Q: The target is phosphoribosylpyrophosphate synthetase from Flavobacteriaceae: MNYDTLSEAVTDLQKRGYIEDHNLQSDCIECKSLDYKMYIDQFEIDEMHRFEGASNPDDSSILFAISSDSFKLKGLLVDAYGAYADPLNIEMIQKLKYKALS

The starting binder is a nanobody, numbered sequentially along its chain: QVQLQESGGGLVQPGGSLRLSCAASGRSFSIVAASWFRQAPGKEREFVAVARWVLDDTFYADSVQGRFTVSRDDAKNTVYLQMNSLKPEDTAVYYCAILTKDSRGVLQPYWGQGTQVTVSA

This is the structural model for those sequences.
Amino acid sequence: MNYDTLSEAVTDLQKRGYIEDHNLQSDCIECKSLDYKMYIDQFEIDEMHRFEGASNPDDSSILFAISSDSFKLKGLLVDAYGAYADPLNIEMIQKLKYKALS
Amino acid sequence: QVQLQESGGGLVQPGGSLRLSCAASGRSFSIVAASWFRQAPGKEREFVAVARWVLDDTFYADSVQGRFTVSRDDAKNTVYLQMNSLKPEDTAVYYCAILTKDSRGVLQPYWGQGTQVTVSA
């Protein structure tokens, strides 16, 4: 909504303190650089942004801005749905979308 | 799996100092961050300080900046809040929160039961 591209959104969110990069797994998110994992109930989703491909919805991606306010941790999770479709991750993505809209 | 024991509170005169301790015990964990909160009578709990060892930084509420310091002793799995130049408005129950990483790499928060700090003339 506020951003034209994924790259623009990532850059702006990083300036707003969402520094850590997370990877999606089937039941958690993982930060490889700091070697930690979080389950869905262990973080908040502050923002969700969708970016769709011009000609192919399989090229779409979702960006989540994630935080733990009690410890001032902030980071990002990017899911490039069109680049990879793992059935084990689909349930986790739906949980993330639900959490973001709650 | 992890238990916290808070200590170090009490009664002190204005201008005095106290050091709060938050000792973590349990198996197969490391401490990656710690924060302190406080709650005065009739007020909401407020943030005091955080130390994030995964990021090698600290951050303090404006009201305590320059007077309070968070530190740790890794050998004892203990986090400290050093409170200097105490004022009556610092009177509150102080709570520590410890963010651990278990053997699977999963972050787990734990909260202490609180310790009373009273600053009075």

A: Every structure and change in binding here comes from computational assessment of predicted interfaces, not from measurement.

Q: The first trial is L99I, in the binder's CDR3, where leucine rests against target F71. What does it do to the strength of the complex?

A: It is predicted to weaken it greatly. No reliable binding pose emerges, so the new contacts are unknown. Isoleucine matches leucine in size and hydrophobicity, which suggests that shape matters here.

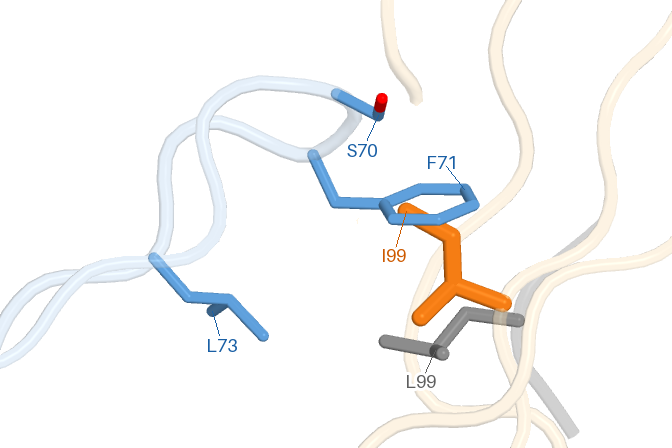
L99I overlaid on the earlier pose near target S70, F71 and L73, with the old side chain gray, the new orange and target residues blue. Here and below, any dashes link polar atoms that lie close in one sampled model; the text goes by what most predictions agree on, which may be fewer bonds.

Q: Binder S35 touches target F71 and hydrogen-bonds to the target's S70 backbone, G105 pairs backbones with target K37, and V106 contacts target Y39. Is S35W with G105S and V106L an improvement over the running best?

A: No, it's a large predicted step backward, with no convincing pose. Tryptophan may be too bulky for the serine's place, but the three effects can't be separated.

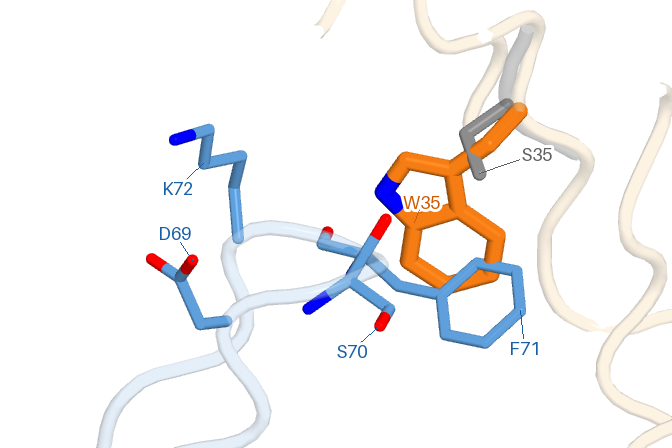
S35W overlaid on the earlier pose, with target D69, S70, F71 and K72.

Q: Binder A97 contacts target F71, I98 only grazes it, and G105 bonds to the target's K37 backbone. Do A97W, I98M and G105F together compromise recognition?

A: Yes, predicted recognition is compromised. W97 reaches target F71 and K72, M98 has no steady contact, and F105 keeps the backbone bond while touching target D35. The pose shifts, and despite some gains elsewhere, binder A33 and S35 lose their hold on the target's S70–F71 loop. Added bulk may be displacing the binder.

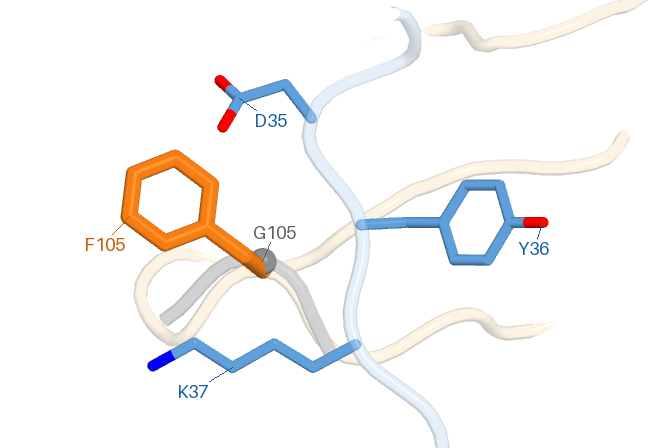
G105F with target D35, Y36 and K37.

Q: Binder L107 lies against target Y36 and M38, and its backbone hydrogen-bonds to target K37 and Q42. What does L107I do to the complex?

A: It weakens it sharply in the prediction, leaving no trustworthy pose. The altered shape may fit this target strand poorly, though there are no contacts to confirm that.

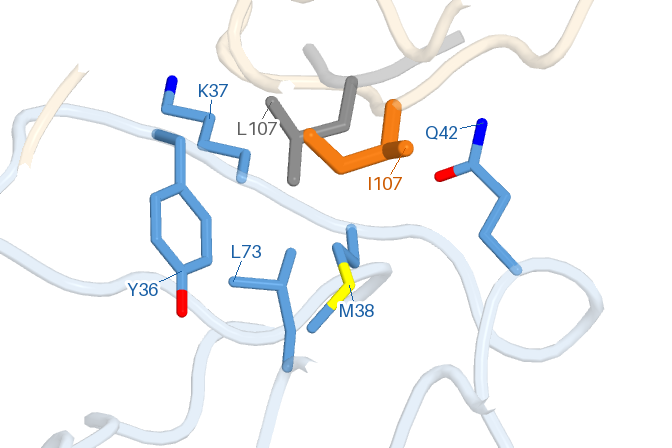
L107I overlaid on the earlier pose, with target Y36, K37, M38, Q42 and L73.

Q: L99E puts an acid in place of the binder leucine beside target F71. Is it an improvement?

A: No, predicted binding is far worse, and the binder can't be placed with confidence. Burying a carboxylate against a phenyl ring would probably cost it its water without offering a polar partner.

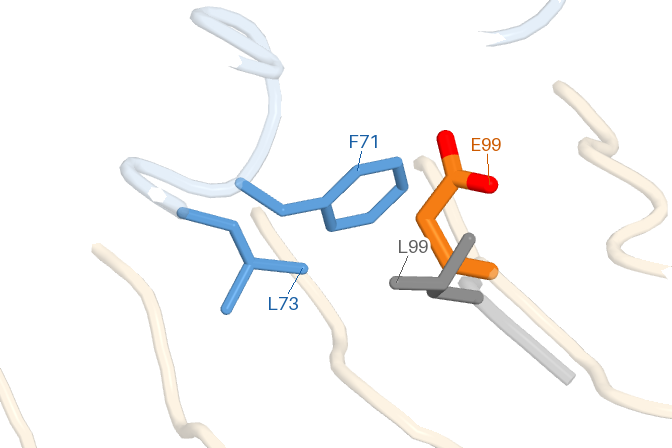
L99E overlaid on the earlier pose, with target F71 and L73.

Q: Binder A33, A97 and L99 all touch target F71. Does combining A33Y, A97V and L99Y compromise recognition?

A: Yes, severely in the model, which finds no dependable pose. Enlarging three side chains around one ring plausibly fills the space that ring needs, although no single mutation can be blamed.

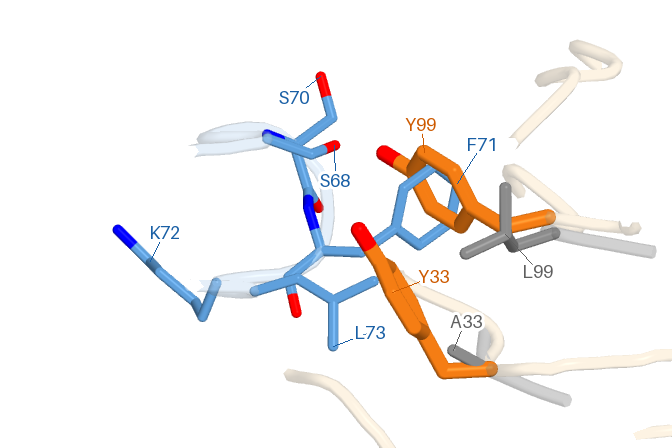
L99Y and A33Y overlaid on the earlier pose, with target S68, S70, F71, K72 and L73.

Q: What does L99R, at that same contact with target F71, do to the strength of the complex?

A: It is predicted to weaken it greatly, again without a reliable pose. With both charges and an isomer faring badly, the site seems to need leucine's shape as well as its nonpolar surface.

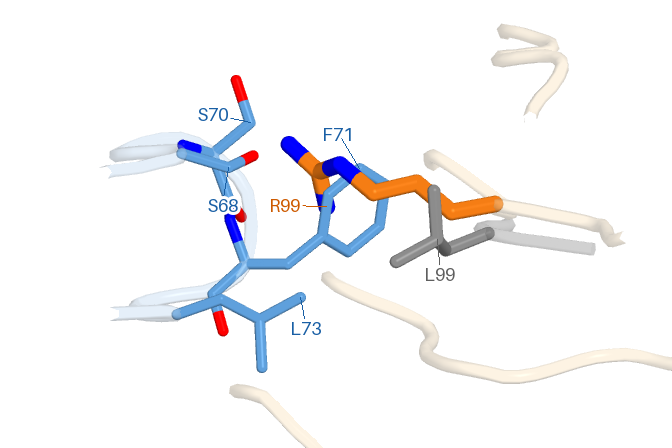
L99R overlaid on the earlier pose, with target S68, S70, F71 and L73.

Q: In the binder's CDR2, L55 only brushes target E20, L34 and L73. Is L55Y an improvement over the running best?

A: Yes, a large predicted improvement, and it becomes the running best. Y55 settles against target I19, E20 and L34 and hydrogen-bonds to E20. Tyrosine appears to span a gap, supplying both a broad ring for packing and a hydroxyl suited to the acid.

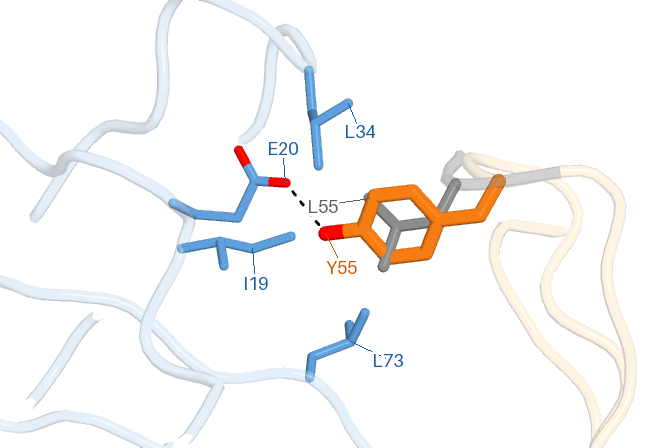
L55Y with target I19, E20, L34 and L73.

Q: With Y55 carried forward, does S35N compromise recognition? This CDR1 serine bonds to the target's S70 backbone and touches target F71.

A: Yes, predicted recognition suffers badly, and no credible pose is found. Asparagine can also form hydrogen bonds, so serine's small size and exact reach probably matter.

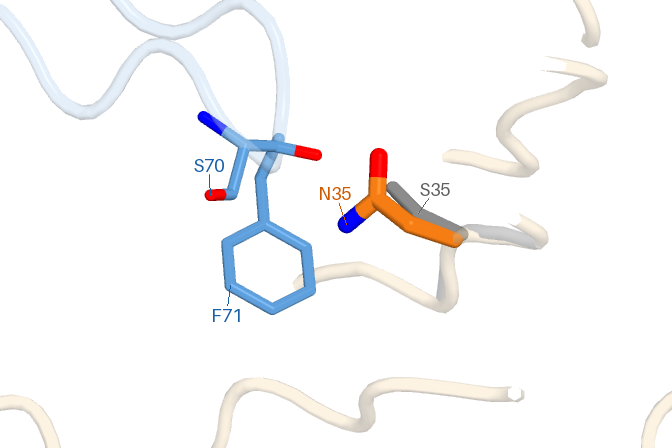
S35N overlaid on the earlier pose, with target S70 and F71.

Q: Y55I replaces the binder tyrosine that contacts target I19, E20 and L34. What does that do to the complex?

A: It weakens it greatly in the model. I55 merely skims target E20, with no hydrogen bond. Like the original leucine, it seems too short and too nonpolar for this patch.

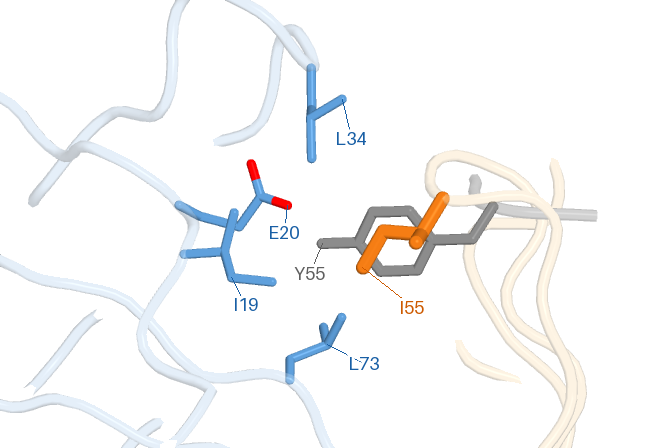
Y55I with target I19, E20, L34 and L73.

Q: S35V changes the binder serine at target S70 and F71 to valine. Is this variant an improvement?

A: No, it's a large predicted step backward. V35 still touches target F71, but has no hydroxyl for the bond to target S70. Together with the asparagine result, this suggests a need for a side chain that is both small and able to hydrogen-bond.

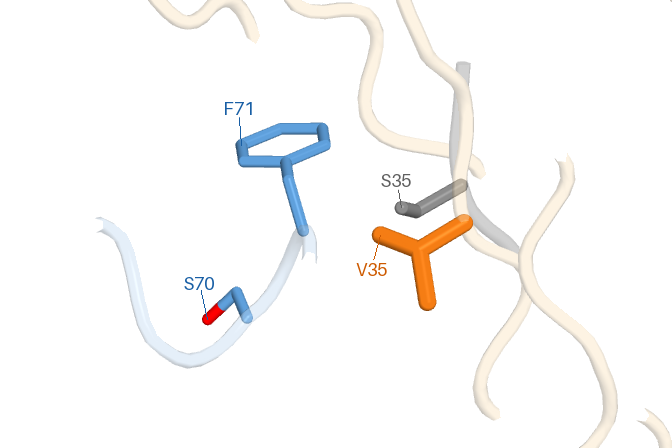
S35V with target S70 and F71.

Q: Does L107F compromise recognition, given that the binder's leucine sits against target Y36 and M38?

A: Yes, heavily, according to the prediction. F107 keeps its backbone bonds and the contact with target Y36, but trades target M38 for L73. Binder Y55 also loses target I19, and binder K101 loses target Y36. The larger ring may unsettle the surrounding fit.

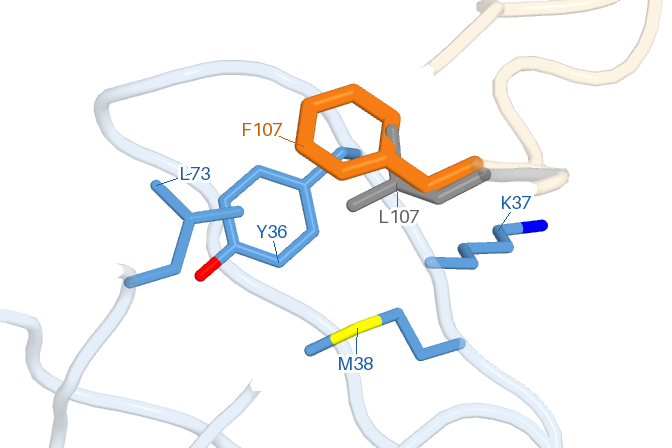
L107F with target Y36, K37, M38 and L73.

Q: Next door, binder V106 touches target Y39. What does V106Y do to the strength of the complex?

A: It is predicted to strengthen it, and joins Y55 in the running best. Y106 keeps target Y39 and adds target C28 and K37, probably because its ring covers surface beyond valine's reach.

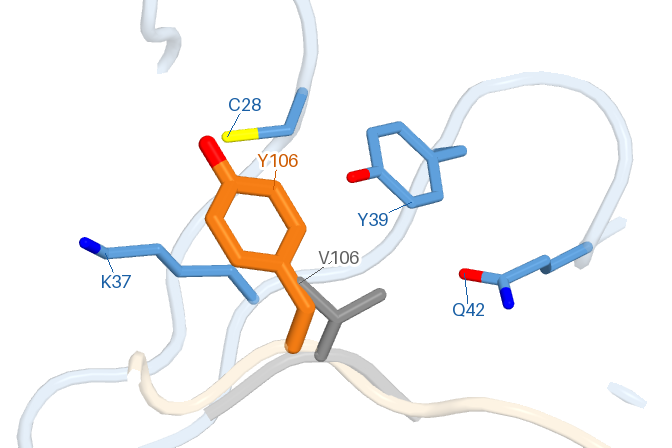
V106Y with target C28, K37, Y39 and Q42.

Q: Binder R52, in CDR2, hydrogen-bonds to the target's K72 backbone. Is R52I an improvement over the running best?

A: No, it's a predicted step backward. I52 lies against target K72 and L73, and binder R104 gains a backbone hydrogen bond to target K37. These apparently don't make up for arginine's bond, which a hydrocarbon side chain cannot form.

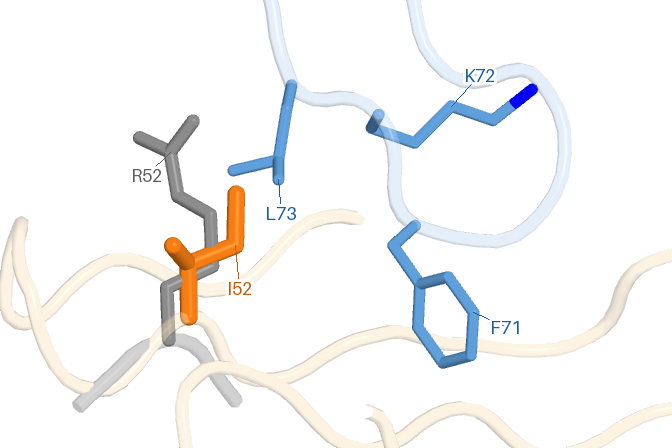
R52I with target F71, K72 and L73.

Q: L99V shortens the binder leucine that meets target F71. Does it compromise recognition?

A: Yes, predicted recognition falls steeply. V99 still meets target F71, binder L107 now does too, and binder R104 bonds to target K37. However, binder A33 and S35 lose F71, and S35 loses its bond to target S70. Leucine may hold the target ring where its other partners can reach it.

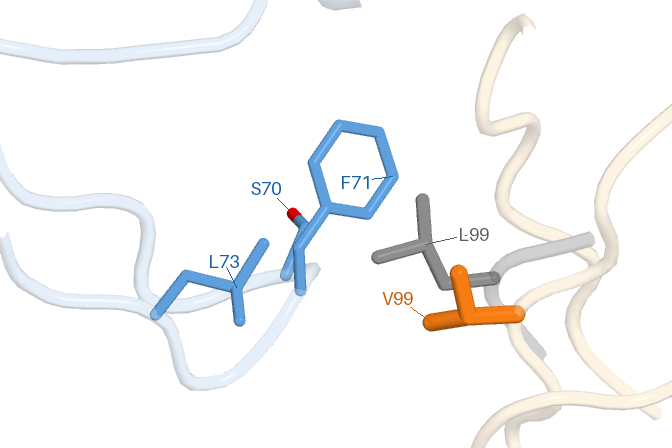
L99V with target S70, F71 and L73.

Q: Binder V50 rests against target F71 and K72. What does V50S do to the complex?

A: Nothing notable in the prediction, so the running best keeps valine. S50 hardly reaches either residue, while binder R52 adds contact with target K72 and binder R104 bonds to target K37. Those gains may compensate, or valine's packing may contribute little.

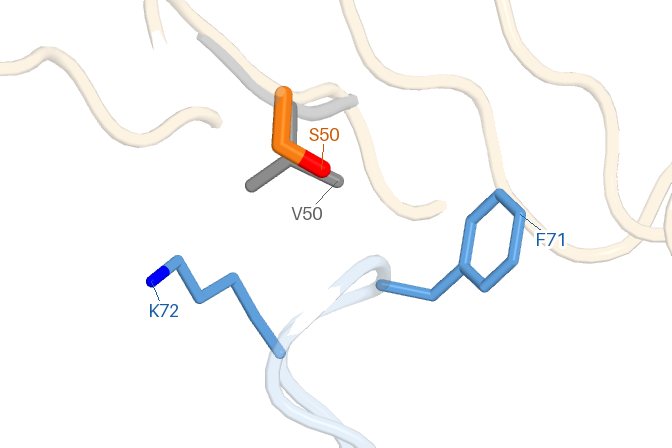
V50S with target F71 and K72.

Q: Binder R52 and G105 bond to the backbones of target K72 and K37 respectively, and Y106 covers target C28, K37 and Y39. Is R52Y with G105D and Y106M an improvement?

A: No, predicted binding is far worse, with no reliable pose. Two useful side chains are removed, and an acid near target D35 could be repelled, but the share of each mutation is unknown.

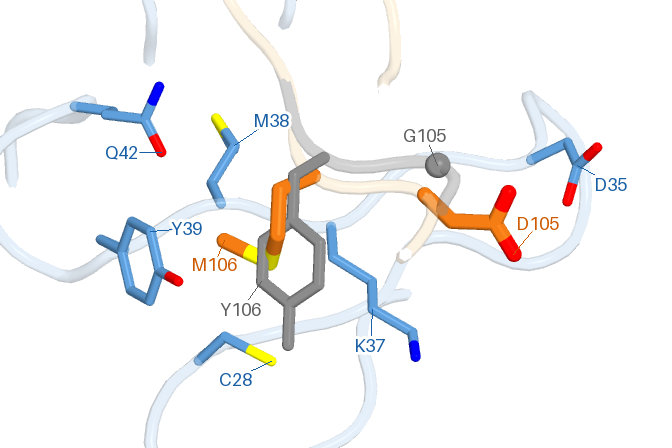
Y106M and G105D overlaid on the earlier pose, with target C28, D35, K37, M38, Y39 and Q42.

Q: Binder Y55 contacts target I19, E20 and L34, I98 grazes target F71, and L107 lies on target Y36 and M38. Do Y55R, I98F and L107V together compromise recognition?

A: No, predicted recognition improves, and all three enter the running best. R55 exchanges tyrosine's contacts for a salt bridge with target E20, while F98 still only grazes target F71. V107 keeps leucine's contacts and adds packing against target K37. Binder K101 loses target Y36 but bonds to the target's L34 backbone, and binder R104 bonds to target K37.

The charge pairing or a closer fit along the strand could explain the gain, but neither is tested alone. The contacts don't explain why valine is accepted at 107 here when isoleucine earlier is not.

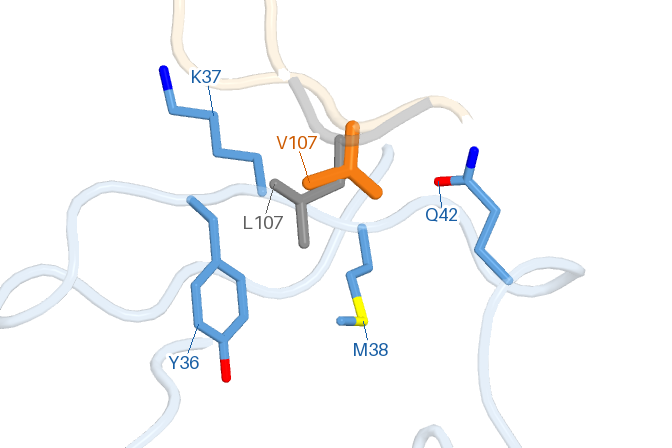
L107V with target Y36, K37, M38 and Q42.

Q: Which design is best overall?

A: The one carrying L55R, I98F, V106Y and L107V relative to the start. It is predicted to bind far better than the starting nanobody, through a confidently modelled interface in which Y106 also hydrogen-bonds to target D27.

Its sequence is: QVQLQESGGGLVQPGGSLRLSCAASGRSFSIVAASWFRQAPGKEREFVAVARWVRDDTFYADSVQGRFTVSRDDAKNTVYLQMNSLKPEDTAVYYCAFLTKDSRGYVQPYWGQGTQVTVSA

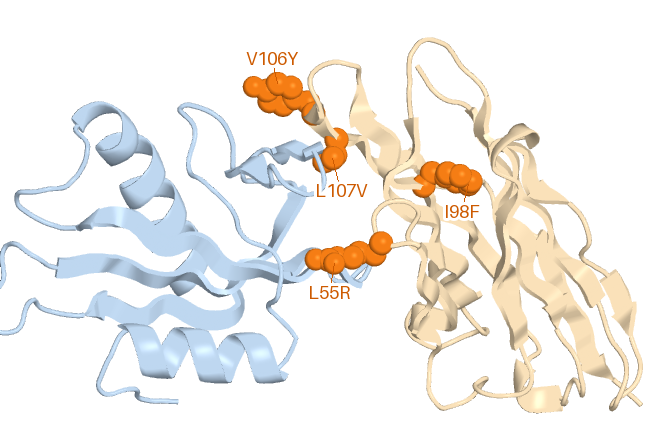
The whole final complex, with the target pale blue, the binder pale orange and side chains that differ from the start as orange spheres.

Q: What does this target want from a binder?

A: The predictions favor a close-fitting pocket for target F71, lined by binder A33, S35, A97 and L99. They favor leucine at 99 and a small, hydrogen-bonding serine at 35, with the alanines best left small, though those are changed only in combinations. Nearby, binder position 50 tolerates serine, while 52 does better with arginine's bond to the target's K72 backbone than with isoleucine's packing.

They also favor CDR3 running along the target strand, with backbone bonds from binder 105 and 107 to target K37 and a salt bridge from binder K101 to target D35. Tyrosine suits binder 106, and 107 takes leucine or, alongside R55 and F98, valine. Binder 55 does best with a long side chain whose polar tip reaches target E20.

The changes to avoid, on these predictions, are charge or beta-branching at binder 99, replacing the serine at 35, crowding the pocket around target F71, isoleucine or phenylalanine at 107, and leucine or isoleucine at 55.